The target is a CAP domain-containing protein from Aquabacterium, and the sequence used may represent just one domain of it.

Target: MSRKRFGFASLVVSVAMALATSQARADESIDAVEAQVAELINAQRSLAGLSQLGFDYRLNIVADQHSSDMATNGCFQHDSCDGTNTFDRILAVYPRGGAMGEIIAAGFKDAPSVVDAWMNSPGHRAQILGSDFTAFGVGLVRGGSFGTYWTVDFGALPPVPVVPEPNVGLLAALGLVGVALRARRRGPSMHK

Starting design, a 64-residue minibinder: MAYEYGFRVFFVNDEGEKLSFDIDKDMTEEELRELIKEEMKKNDITNPKFFEEVLQFLLKMVKQ

Co-folded model of the target and the binder:
């Protein structure tokens, strides 16, 4: 591709970063596949005339933890593999408020296949199309006996897409901004 | 390759009362009412406002 069409070194750097970001998504990284699940769910909601769901970092945490638990500890169920109740697992991170939902799957190879399967199941479709939900989180883990484990958690609170930052001015005065930003960006599913 | 999937919807009200449901098929309103009554009995919940809130949510959820 002709970087020279932009004419400036800073523009060439910006194009290279954009292309790298696009390639990372196309390489089916776990984060890219989770984002594709979210996009496909929101596409189904748009077709049904419903509002879009927003990512909530707390729902992302609980979804990722549950998919990891199932893959690592060899169970497939809504309660944790150690028997911890679904309520207690989710409410440890996501504040109490209204209705919540969870859908899970295992063994599907990609986002279109798992979302299609959920949409062809009345109970799963009903959650994806739940008109009272406002937020969701997605967790995909590769591994375990099924090869993939998928969790989507839904909530009815206003979405909080990222972990709230500490006071950036204070961190900058103490020289800590770079550390905080790197920690946030390097978090597994939290940088969504 | 084998596939599995499941779903659960759950409710917590301001009093901390908790209900959850694994609804895997279309259900009539009467079937939903019985399901909620049974789950409330299991959890020693008698709150009629909570019953109605859960019912209205589930009716919207199971409609296609």

The site centered on a stretch of target strand from Gly97 to Ala106, which the binder's first strand paired with. Around it lay the target's His78, a helix bearing Phe87 and Asp88, a helical segment containing His124 and Gln127, and a loop with Asp132 and Phe133. All structures were predicted, and every binding outcome was computed from those models rather than measured.

## Mutant 1: positions 9, 10 and 16

Carrying tyrosine in place of Val9, threonine in place of Phe10 and glutamate in place of Gly16, the binder was predicted to bind worse than the starting design, which remained the working design. The mutant could not be placed reliably on the target. Val9 and Gly16 had only grazed it, whereas Phe10 had rested against the target's Thr86, Phe87, Ile90, Met100 and Gly101. Losing that ring may have been costly, but the substitutions were not tested separately.

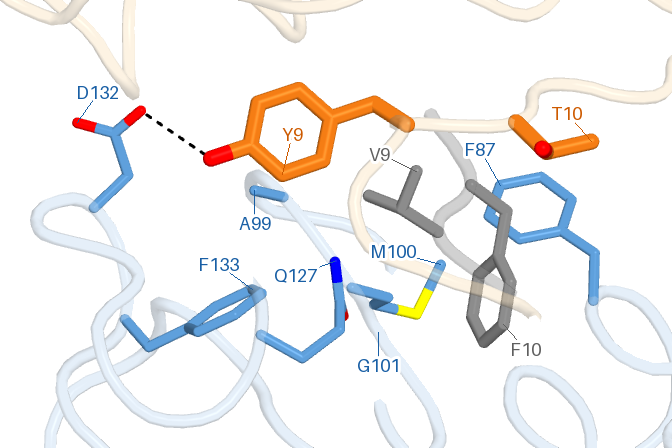
Threonine in place of Phe10 and tyrosine in place of Val9 near the target's Phe87, Met100 and Gln127, with old side chains gray, new ones orange and target residues blue. Each close-up shows one of several predicted models, with close polar atoms joined by dashes; a bond that most other predictions lack is treated as absent in the text.

## Mutant 2: positions 6, 10 and 11

Serine in place of Gly6, with tyrosines in place of Phe10 and Phe11, greatly boosted predicted affinity, and this became the working design. Ser6 kept glycine's backbone hydrogen bonds to the target's Ile104 and His124, adding a hydrogen bond to His78 and packing against Phe76 and Ile104. Tyr10 kept the phenylalanine's contacts except Ile90, and Tyr11 touched Gly98 as well as Ala99. The binder's Arg8 lost its bonds to the target's Asp79 and Thr86. Serine's small hydroxyl plausibly suited the neighboring histidine, though no single substitution could be credited.

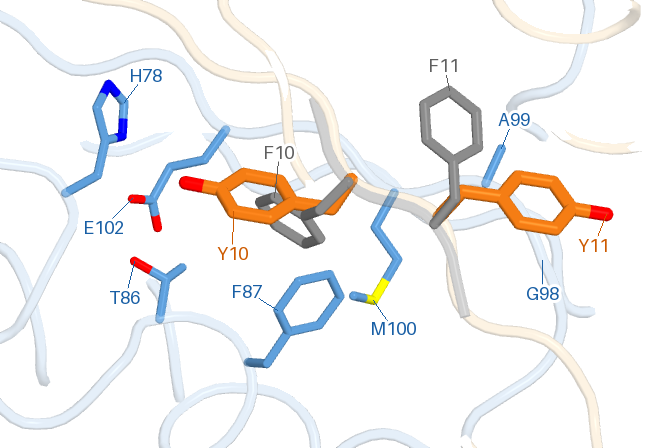
Tyrosines in place of Phe10 and Phe11, with the target's Thr86, Phe87, Gly98, Ala99 and Met100.

## Mutant 3: position 7

For glutamine in place of Phe7, the computed effect on binding was strongly favorable, and the substitution was kept. Both residues lay against the target's Ile103, Gly123 and His124, but glutamine hydrogen-bonded to Gln127, which the ring had only touched. An amide probably suited this partly polar spot better. Farther along, the binder's Val12 gained a backbone hydrogen bond to the target's Gly97, extending the strand pairing.

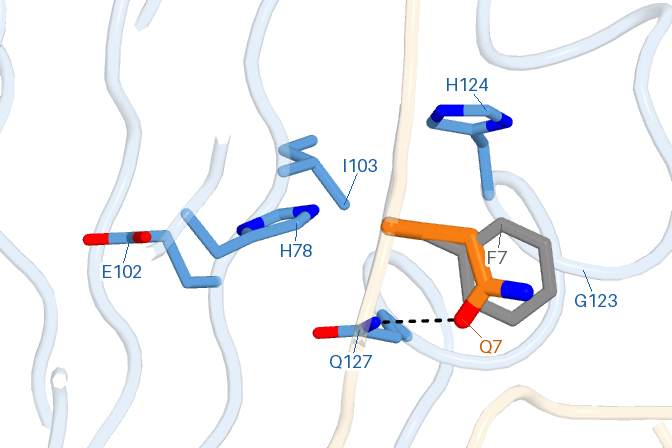
Glutamine in place of Phe7, with the target's Ile103, Gly123, His124 and Gln127.

## Mutant 4: position 12

With alanine in place of Val12, the binder was expected to bind far more weakly than the working design, so valine stayed. Valine had packed against the target's Leu91 and Arg96 and made backbone bonds to Gly97 and Gly98. Alanine touched Phe87 instead and kept only the Gly98 bond. Valine's branched side chain favors strand geometry and fills more space, so it likely helped secure this end of the pairing.

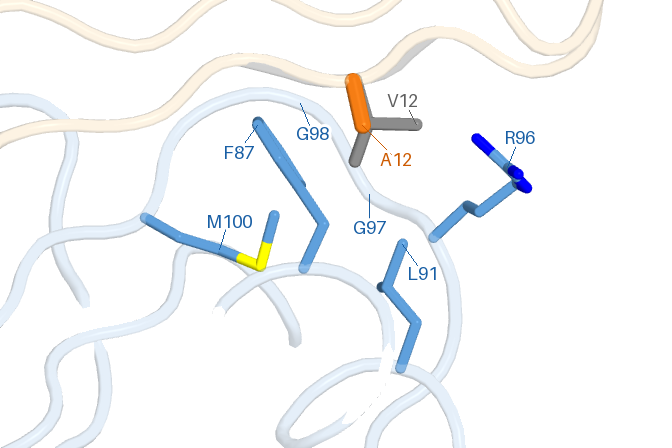
Alanine in place of Val12, with the target's Phe87, Leu91, Arg96, Gly97 and Gly98.

## Mutant 5: position 57

Alanine in place of Phe57 severely compromised modelled affinity and was not kept. From the binder's second helix, the ring had reached the target's Ala99, Asp132 and Phe133, while alanine merely brushed Asp132. The binder's Val9, Tyr11 and Val12 also lost contacts, suggesting that the ring helped seat the strand.

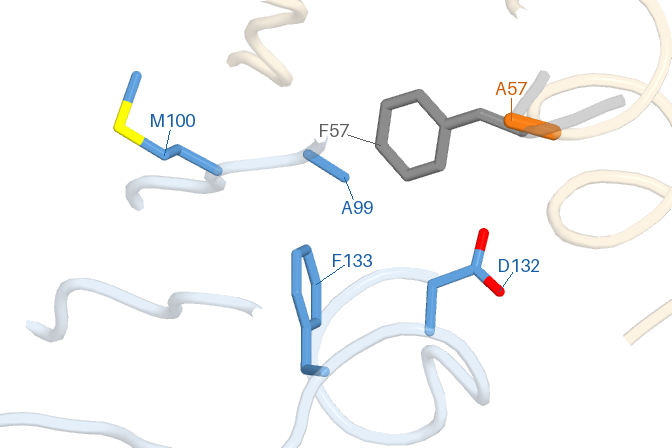
Alanine in place of Phe57, with the target's Ala99, Asp132 and Phe133.

## Mutant 6: position 18

The predicted effect of glutamate in place of Lys18 was strongly unfavorable, and the working design stood. On the binder's second strand, lysine had lain against the target's Phe87 and formed a salt bridge with Asp88. The mutant gave no dependable binding arrangement, so repulsion between glutamate and Asp88 was a likely cause but could not be seen directly.

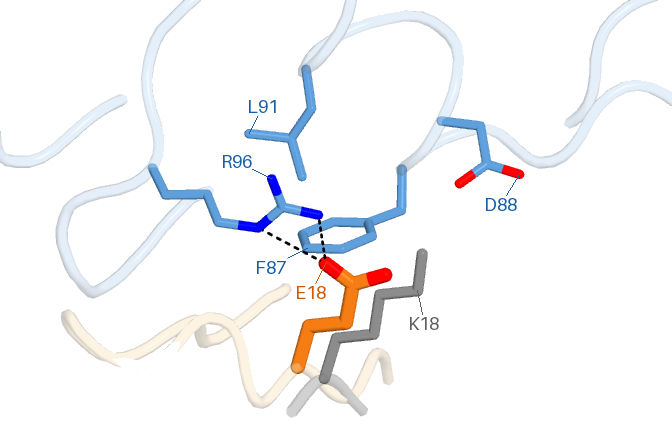
Glutamate in place of Lys18, with the target's Phe87 and Asp88.

## Mutant 7: positions 12, 15 and 64

Carrying proline in place of Val12, glutamine in place of Glu15 and methionine in place of Gln64, the binder was predicted to bind far worse and was set aside. Its position on the target was uncertain. Glu15 had only skimmed the target's Arg96, and Gln64 had touched Ala126 and Leu129. Proline lacks the backbone NH used in strand pairing, making it the leading suspect given Val12's bonds to Gly97 and Gly98, though it was not tested alone.

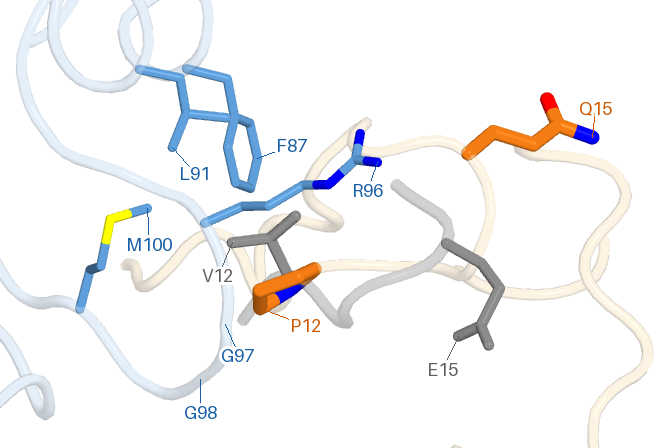
Proline in place of Val12 and glutamine in place of Glu15, laid onto the earlier design's pose near the target's Arg96, Gly97 and Gly98.

## Mutant 8: position 18

Arginine in place of Lys18 raised predicted affinity and entered the working design. Like lysine, it packed against the target's Phe87 and paired with Asp88. Elsewhere, the binder's Val12 gained contact with Phe87, and Gln7 lost contact with Ile103. Arginine's flat, charged tip can engage both a carboxylate and an aromatic ring, which may explain a gain that its unchanged partners did not.

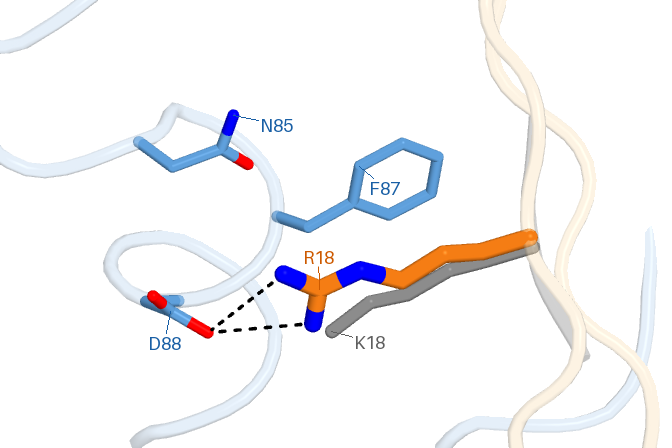
Arginine in place of Lys18, with the target's Asn85, Phe87 and Asp88.

## Mutant 9: position 57

For tryptophan in place of Phe57, the modelled effect was strongly unfavorable, so phenylalanine remained. Tryptophan touched the target's Ala99 and Asp132 but not Phe133, which the binder's Met61 contacted instead. The backbone bond between Val12 and the target's Gly97 also disappeared. The larger ring apparently could not sit as phenylalanine had.

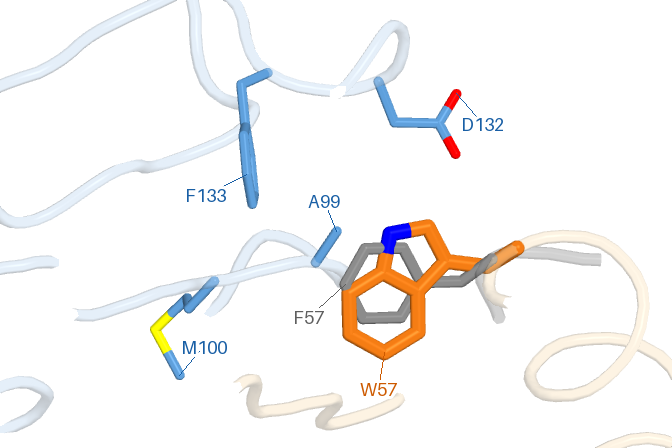
Tryptophan in place of Phe57, with the target's Ala99, Asp132 and Phe133.

## Mutant 10: position 61

With leucine in place of Met61, the binder was predicted to bind about as well as the working design, which was left unchanged. Methionine, on the second helix, had packed against the target's Ala126 and Gln127, whereas leucine made only glancing contact with Ala126 and Gly130. The binder's Ile23 took up methionine's former partners, perhaps offsetting the loss.

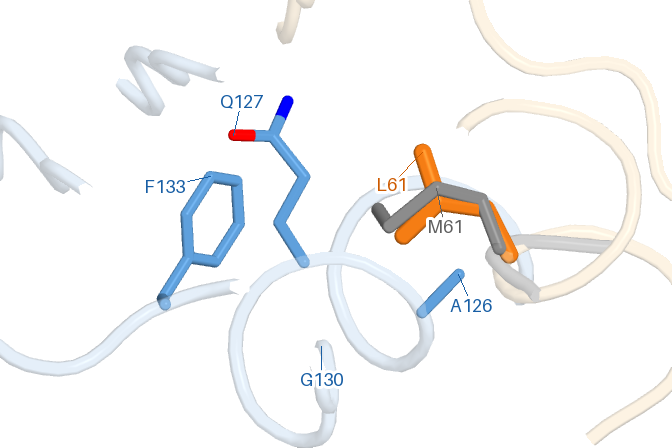
Leucine in place of Met61, with the target's Ala126, Gln127 and Gly130.

## Mutant 11: position 3

Leucine in place of Tyr3 sharply reduced computed affinity and was dropped. In the binder's opening loop, tyrosine had lain against the target's Gly107 and Phe108. Leucine kept Phe108 but shifted toward Ala105, Ala117 and His124. Meanwhile the binder's Tyr5 lost the target's Ser121, and Val12 lost Leu91 and the Gly97 bond. Leucine's new contacts may have come at the cost of the strand's overall fit.

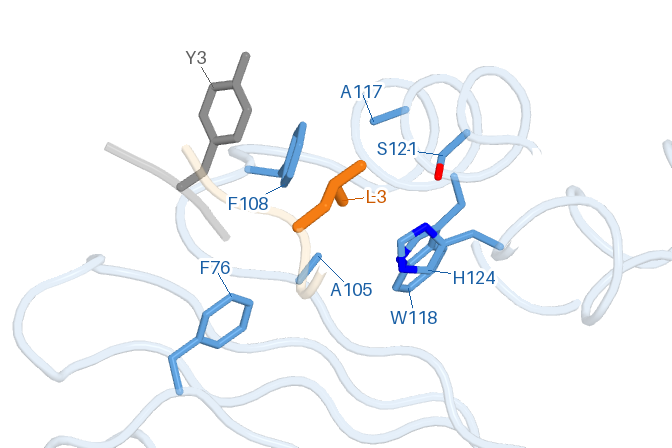
Leucine in place of Tyr3, with the old binder laid onto the new pose, near the target's Ala105, Phe108, Ala117 and His124.

## Mutant 12: position 57

The expected effect of leucine in place of Phe57 was strongly unfavorable, and it was not adopted. Like tryptophan, leucine reached the target's Ala99 and Asp132 but missed Phe133, and Val12 again lost its bond to the target's Gly97. With smaller and larger replacements all faring poorly, the position seemed to need phenylalanine's shape, beyond mere hydrophobicity.

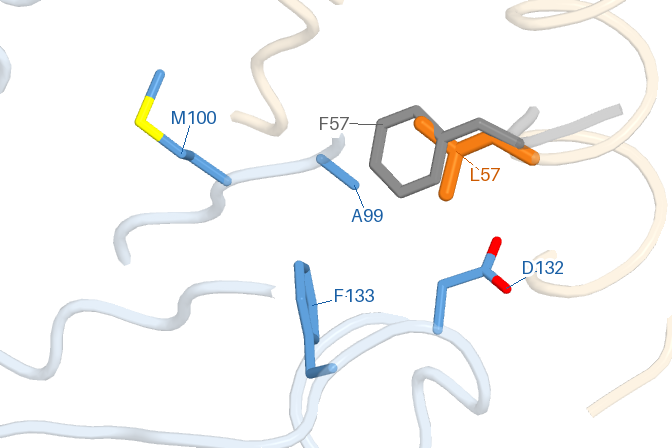
Leucine in place of Phe57, with the target's Ala99, Asp132 and Phe133.

## Mutant 13: positions 4, 24 and 57

Carrying proline in place of Glu4, glutamate in place of Asp24 and tryptophan in place of Phe57, the binder was predicted to bind much less well, and the working design stood. Pro4 preserved glutamate's contacts with the target's Phe76 and Phe146 and its backbone bond to Ala106. Neither residue at loop position 24 engaged the target consistently. Trp57 again missed Phe133 and, given its result alone, could have accounted for the decline, leaving the other substitutions' effects unresolved.

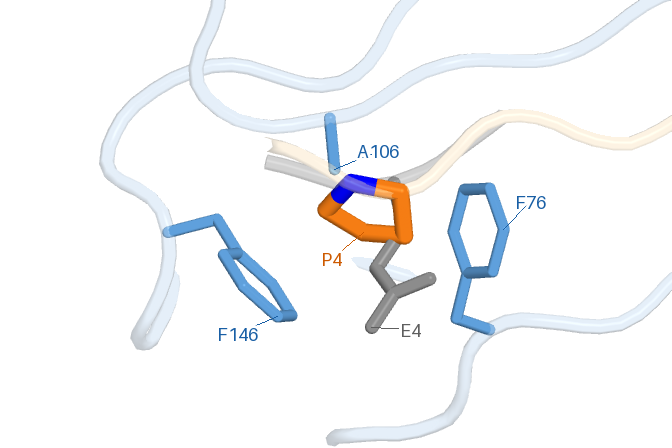
Proline in place of Glu4, with the target's Phe76, Ala106 and Phe146.

## Mutant 14: position 18

Tryptophan in place of Arg18 greatly weakened predicted affinity, so arginine stayed. The ring packed against the target's Asn85 and Phe87 but could not form the salt bridge with Asp88. The binder's Lys25 also came near the target's like-charged Arg125. Aromatic packing apparently did not substitute for a positive charge here.

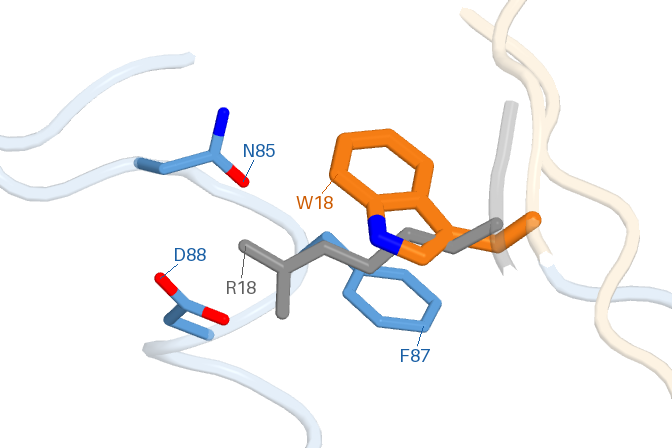
Tryptophan in place of Arg18, with the target's Asn85, Phe87 and Asp88.

## Mutant 15: positions 16, 18 and 60

For glutamate in place of Gly16, methionine in place of Arg18 and asparagine in place of Lys60, the computed effect was strongly unfavorable, and none was retained. Glu16 formed a new salt bridge with the target's Arg96. However, Met18 kept only the Phe87 contact, losing Asp88, and Asn60 offered Asp132 a hydrogen bond where lysine had made a salt bridge. Removing the positive charges probably outweighed the new pairing, although the individual costs were not separated.

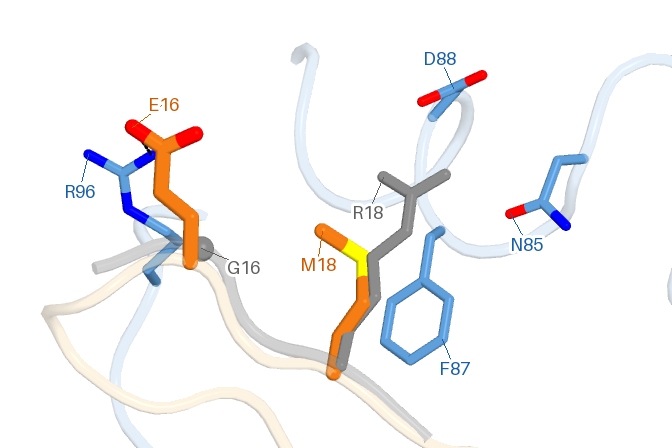
Methionine in place of Arg18 and glutamate in place of Gly16, with the target's Phe87, Asp88 and Arg96.

## The resulting design

Mutant 8 was the best overall, combining Ser6, Gln7, Tyr10, Tyr11 and Arg18. It had a confidently modelled interface and was predicted to bind far better than the starting design.

Its sequence: MAYEYSQRVYYVNDEGERLSFDIDKDMTEEELRELIKEEMKKNDITNPKFFEEVLQFLLKMVKQ

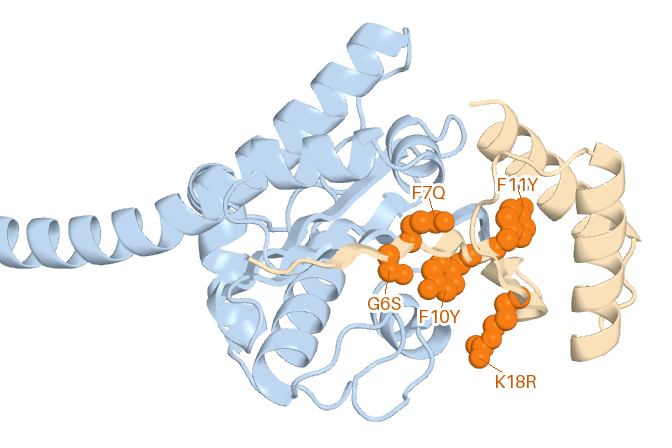
The final complex, with the target pale blue, the binder pale orange and side chains that differ from the start as orange spheres.

## What the target wants

The predictions favored a binder strand, spanning positions 4 to 12, whose backbone paired with the target from Ala106 to Gly97. Tyr3, beside the target's Phe108, and branched Val12, beside Leu91 and Arg96, appeared to secure its ends. Position 7 preferred glutamine, which could hydrogen-bond to the target's Gln127. Serine at 6, near the target's His78, and tyrosines at 10 and 11, near Phe87 and Ala99, were favored as a group.

Beyond that strand, the models favored a positive side chain at 18, arginine over lysine, against the target's Phe87 and Asp88. They also favored phenylalanine at 57, the only residue tried there that reached the target's Phe133. Lys60 paired with the target's Asp132 but was never changed alone, and position 61 tolerated leucine or methionine.

The predictions argued against leucine at 3, alanine at 12, an acidic or uncharged residue at 18, and alanine, leucine or tryptophan at 57. Threonine at 10 and proline at 12 also looked risky, though each appeared only alongside other substitutions.